Engineer: What is the target?

Analyst: It is the 50S ribosomal protein L17 from Candidatus Roizmanbacteria, a component of the large ribosomal subunit.

Engineer: The target sequence is: MKHRVAKRKFGYGYDANKMLMRQLCRNFFLEQKVTTTKERAKAMQIAVEKLVSKAKSKTEANKNHILHFFGEVALVDRLFKTVGPAFENINGGYTKMTLLKQRQSDGAMMAQITWAHPLQKKEVKPEIK

The starting design, a 63-residue minibinder, is: SLEEMIKDYDKAEAKLIKELEEKGVEAGNEYFGKDFDSADDALDYMMFEFIAEVEEYLKEHGQ

What is the site like?

Analyst: It is mostly helical and rich in lysine and arginine. The target's M21, A43, I46 and F69 offer nonpolar surface, and a loop carries its K9 and F10. All structures and outcomes here are computed, and none is measured. The starting design is our template, the running best, and it has no reliable pose on the target.

Engineer: Round one makes Y45F and I51E in the binder's third helix. What happens?

Analyst: Neither original residue has contacts we can trust. The pair scores below the template and still lacks a dependable pose, so the structure offers no explanation.

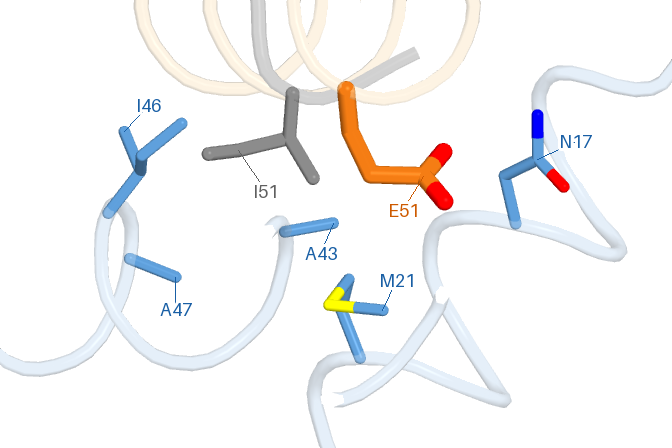
Binder swap I51E near target M21, A43 and I46, with the old side chain gray, the new one orange and target residues blue. These views use one predicted model apiece and draw its polar contacts as dashes; the text counts only contacts that most of the models share.

Engineer: What about E55Q, which removes a charge from that helix?

Analyst: E55 has no established partner. Predicted affinity falls, and the binder's placement stays uncertain.

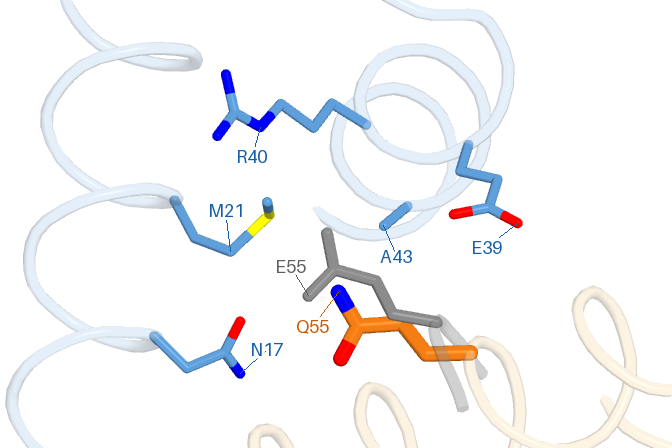
E55Q near target M21, E39, R40 and A43.

Engineer: And L58Y, toward the helix's end?

Analyst: L58's contacts are also unknown. Tyrosine is predicted to be deleterious, with no firm pose to show why.

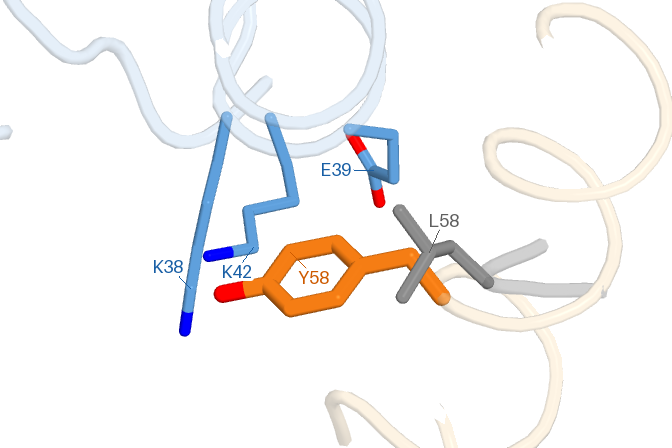
L58Y beside target K38, E39 and K42.

Engineer: Next come F50H in the third helix and Q63N at the tail.

Analyst: Neither starting residue can be placed against the target. The variant is less likely to bind, by the model, and remains unplaced.

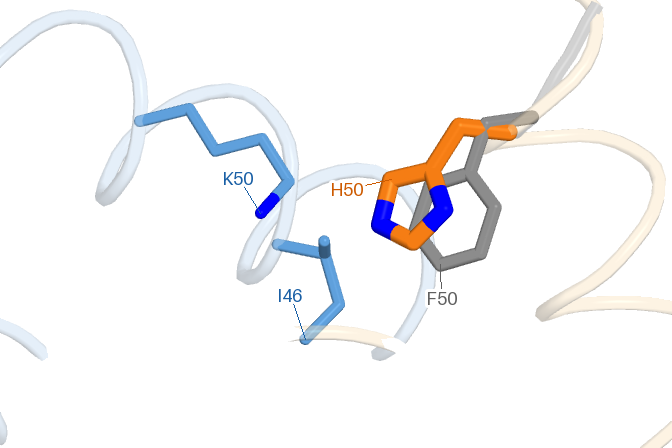
F50H near target I46 and K50.

Engineer: How about E30N, in the second helix, with L58F?

Analyst: Again there are no starting contacts to go on. This pair scores below the template, and no clear binding mode emerges.

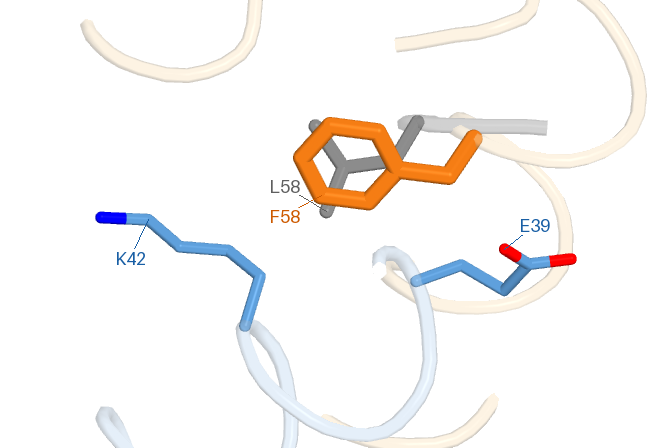
L58F beside target E39 and K42.

Engineer: And L43P with E55L?

Analyst: Both are third-helix positions without known partners. Predicted affinity drops and the pose stays unresolved. Proline tends to disrupt helices, but its effect can't be separated from the leucine's.

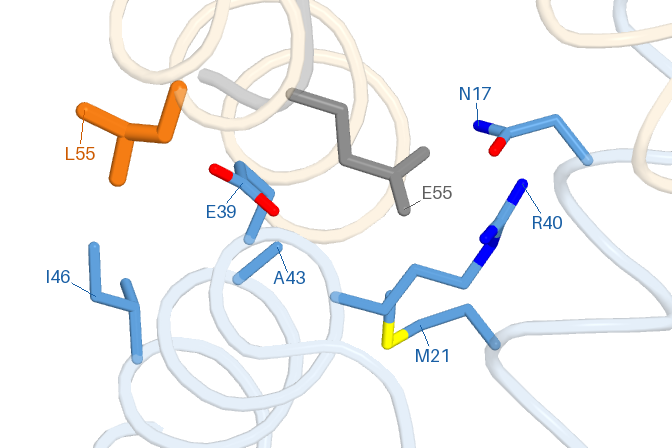
E55L near target M21, R40 and A43.

Engineer: What do F48L and L58V do together?

Analyst: They shrink two nonpolar side chains with no defined contacts. Predicted affinity rises sharply, and this becomes the template. A credible pose appears, with L48 against the target's K18, M21, R22 and F69, and V58 against its E39 and K42. Smaller side chains may let the helix settle closer, though neither swap can be credited alone.

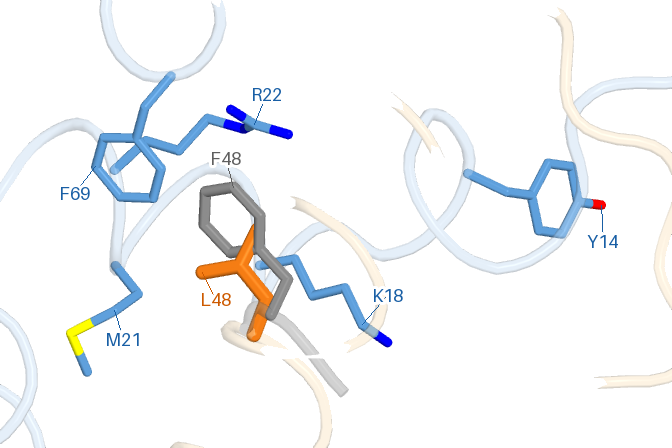
F48L among target K18, M21, R22 and F69.

Engineer: Then I51L, which changes only the branching?

Analyst: I51 rests on the target's M21, A43, I46 and A47. Leucine is predicted to be beneficial and is kept. It touches the same residues, while binder E55 gains contact with target A43 and binder F50 leaves target K50. Leucine's shape may suit this nonpolar patch better.

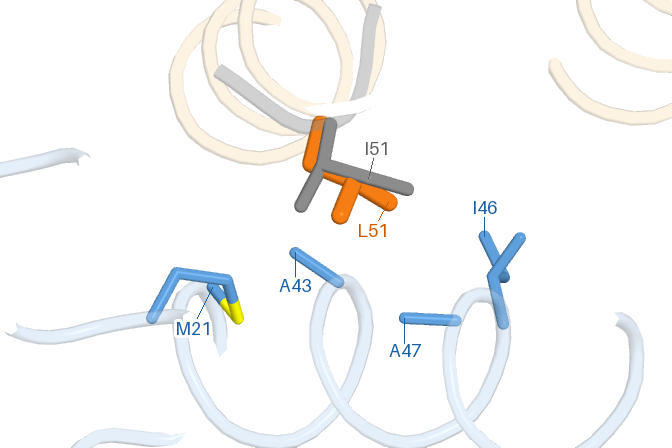
I51L against target M21, A43, I46 and A47.

Engineer: What about V54R, one turn along?

Analyst: V54 lies on the target's A43 and I46. With arginine the design is far less likely to bind, by the model, and loses its defined pose. A long, positive side chain probably fits poorly on a nonpolar spot surrounded by lysines.

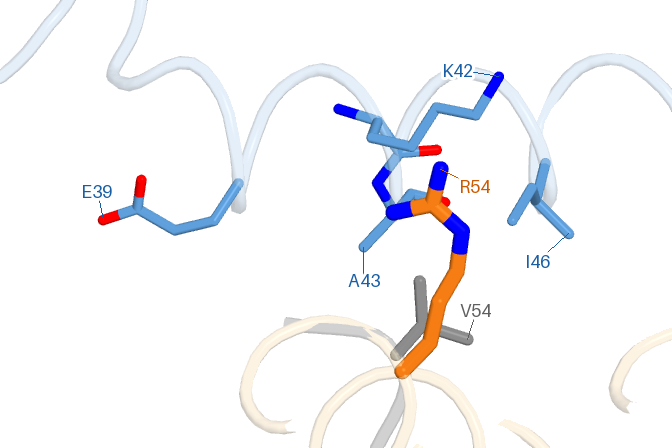
V54R, overlaid on the earlier design's pose, near target K42, A43 and I46.

Engineer: How does Y45F fare alongside E55K?

Analyst: Y45 contacts target K18, and E55 contacts target R40 and A43. The pair scores far below the template, with no trustworthy pose. Lysine near R40 could be repelled, though this round doesn't isolate it.

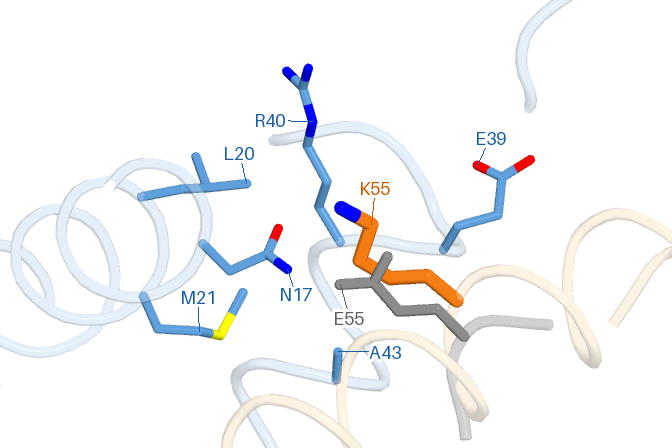
E55K near target M21, E39, R40 and A43.

Engineer: Next, D10Y in the first helix, with L48Y.

Analyst: D10 forms a salt bridge with target K50, and L48 sits among target K18, M21, R22 and F69. Predicted affinity falls steeply, and the pose becomes unreliable. The lost charge pair, renewed aromatic bulk at 48, or both could be responsible.

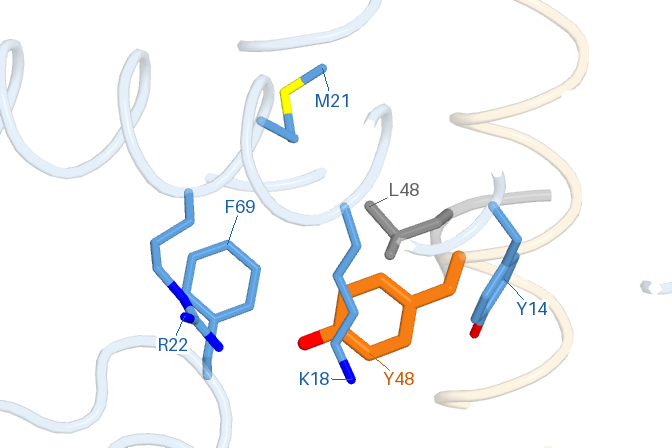
L48Y among target K18, M21, R22 and F69.

Engineer: And E13M with L51F?

Analyst: E13 pairs with target K54, while L51 covers the patch around target M21 and I46. The combination is predicted to be strongly deleterious, leaving no convincing placement. It removes an acid and may overcrowd the patch, and either could matter.

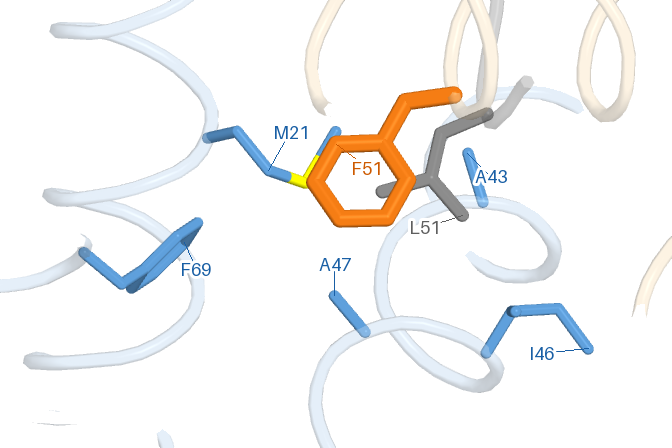
L51F near target M21, A43, I46 and F69.

Engineer: What does D40N do, early in the third helix?

Analyst: D40 leans on target H68. Asparagine scores above the template and is carried forward. It touches both H65 and H68, so a neutral amide may sit more comfortably beside these histidines.

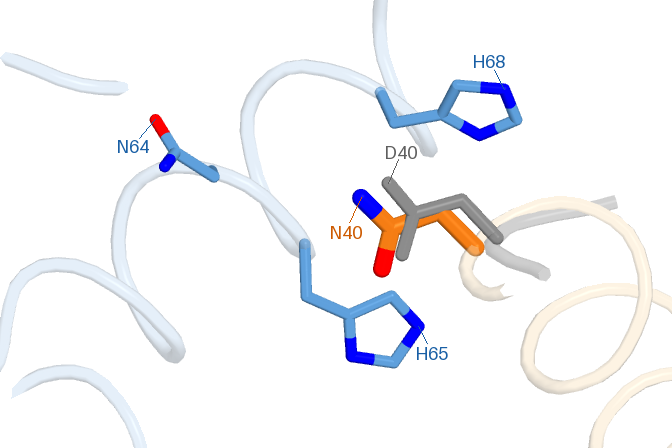
D40N beside target N64, H65 and H68.

Engineer: Then Y31K, in the second helix, with E55M?

Analyst: Y31 has no consistent target contact, and E55 lies against target R40 and A43. The variant is more likely to bind, by the model, so both swaps join the template. K31 also lacks a steady partner, but M55 extends the contacts to target M21 and E39. Methionine's flexible, nonpolar chain plausibly fits there, although the credit can't be divided.

The interface shifts elsewhere too. Binder K34 and F36 meet target F10, binder D44 moves its salt bridge from R22 to K18 and leaves F69, and binder D41 stops packing against H68.

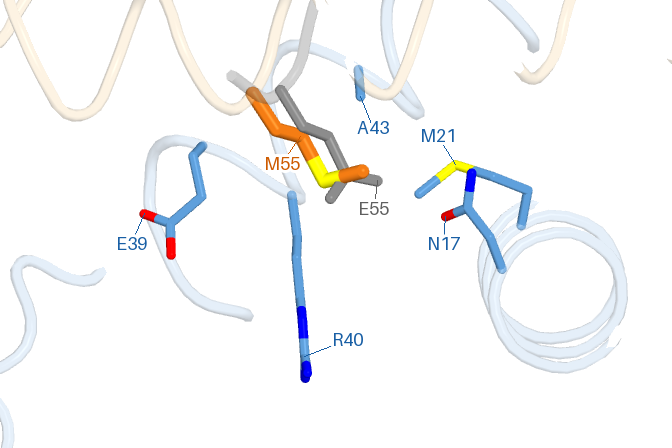
E55M among target M21, E39, R40 and A43.

Engineer: How about E13L with V58A?

Analyst: E13 now pairs with target K50, and V58 touches target K38, E39 and K42. Predicted affinity drops a long way, and the pose is no longer dependable. Leucine can't make the salt bridge and alanine offers less packing surface, so both are suspects.

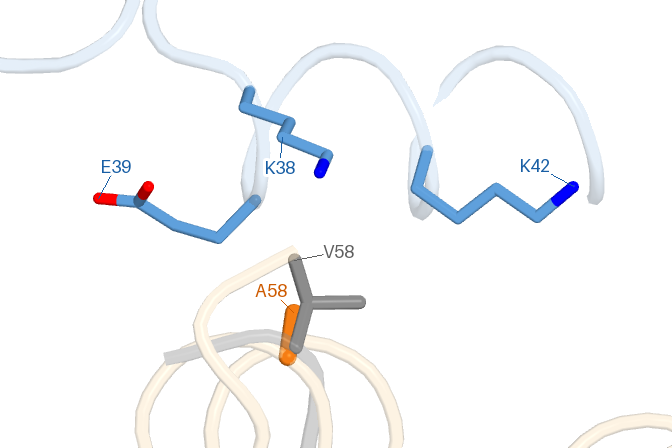
V58A, overlaid on the earlier design's pose, beside target K38, E39 and K42.

Engineer: What about Y45F by itself?

Analyst: Y45 now nestles against target F10 and Y14, with a backbone hydrogen bond to Y14. The swap is predicted to be neutral, so the template keeps tyrosine. Phenylalanine preserves those contacts, suggesting the hydroxyl adds little.

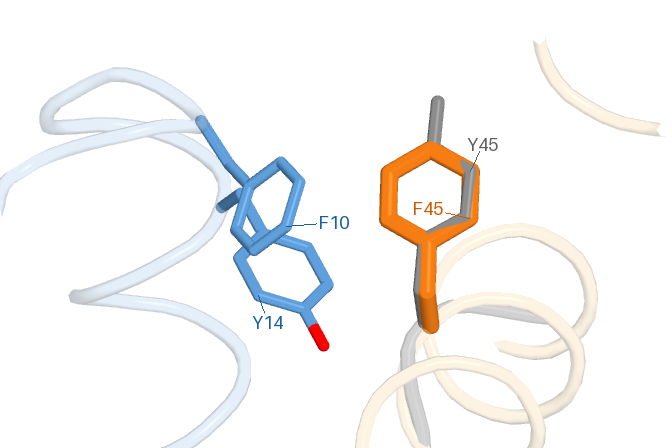
Y45F against target F10 and Y14.

Engineer: And Y45L?

Analyst: Starting from the same tyrosine contacts, leucine scores below the template. It still touches F10 and Y14, but the hydrogen bond goes, as does binder D37's salt bridge to target K9. Since phenylalanine is tolerated, the aromatic ring seems to be what counts.

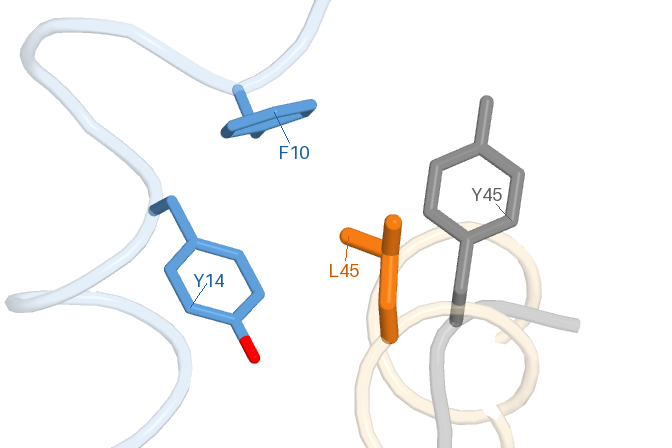
Y45L against target F10 and Y14.

Engineer: What happens with D37N and A52G?

Analyst: D37, in a binder loop, pairs with target K9, while A52 only grazes target N17. Predicted affinity falls. N37 finds no stable partner, G52 still just brushes N17, and binder Y45 loses its F10 contact and its hydrogen bond to Y14. Losing the charge may release the target's loop, or glycine may loosen the binder's helix.

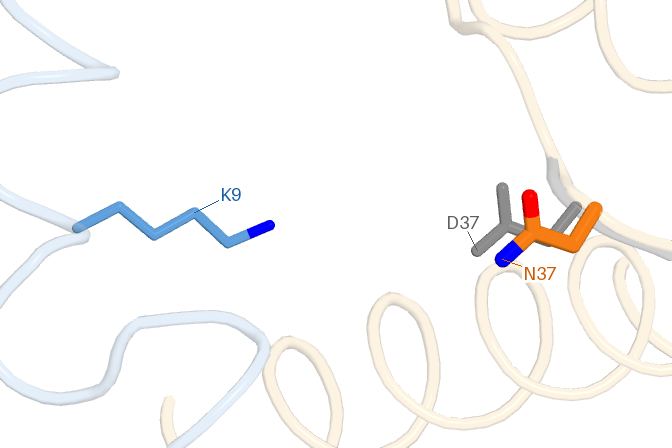
D37N near target K9.

Engineer: Which design comes out best overall?

Analyst: The one carrying Y31K, D40N, F48L, I51L, E55M and L58V. It scores far above the start and has a confidently predicted interface. Its sequence is: SLEEMIKDYDKAEAKLIKELEEKGVEAGNEKFGKDFDSANDALDYMMLEFLAEVMEYVKEHGQ

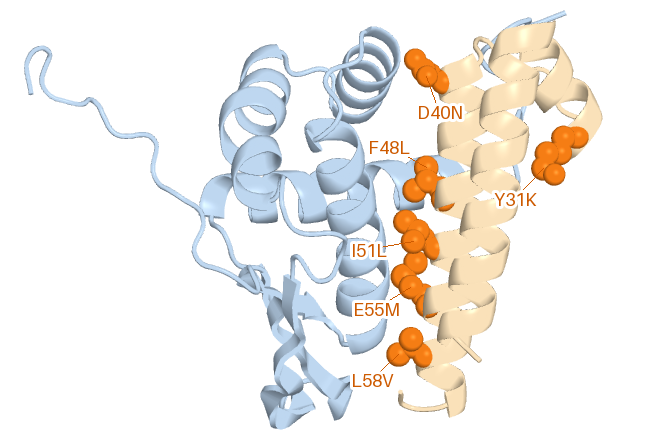
The final complex, with the target pale blue, the binder pale orange and side chains that differ from the start as orange spheres.

Engineer: So what does this target want from a binder?

Analyst: The predictions favor a helix with a stripe of moderately sized nonpolar side chains. Binder L48, L51, V54, M55 and V58 run from the target's Y14 and M21, across A43 and I46, to K38 and K42. They also favor an aromatic ring at binder position 45, against target F10 and Y14, and a neutral amide at 40, beside the histidines.

Around that stripe, binder acids meet target lysines: D10 and E13 with K50, D37 with K9, and D44 with K18. Variants lacking D10, E13 or D37 all fare worse, though each carries a second swap.

The clearest things to avoid are arginine at 54 and leucine at 45. On the weaker evidence of paired swaps, the predictions also disfavor aromatic bulk at 48 or 51, lysine at 55 and alanine at 58.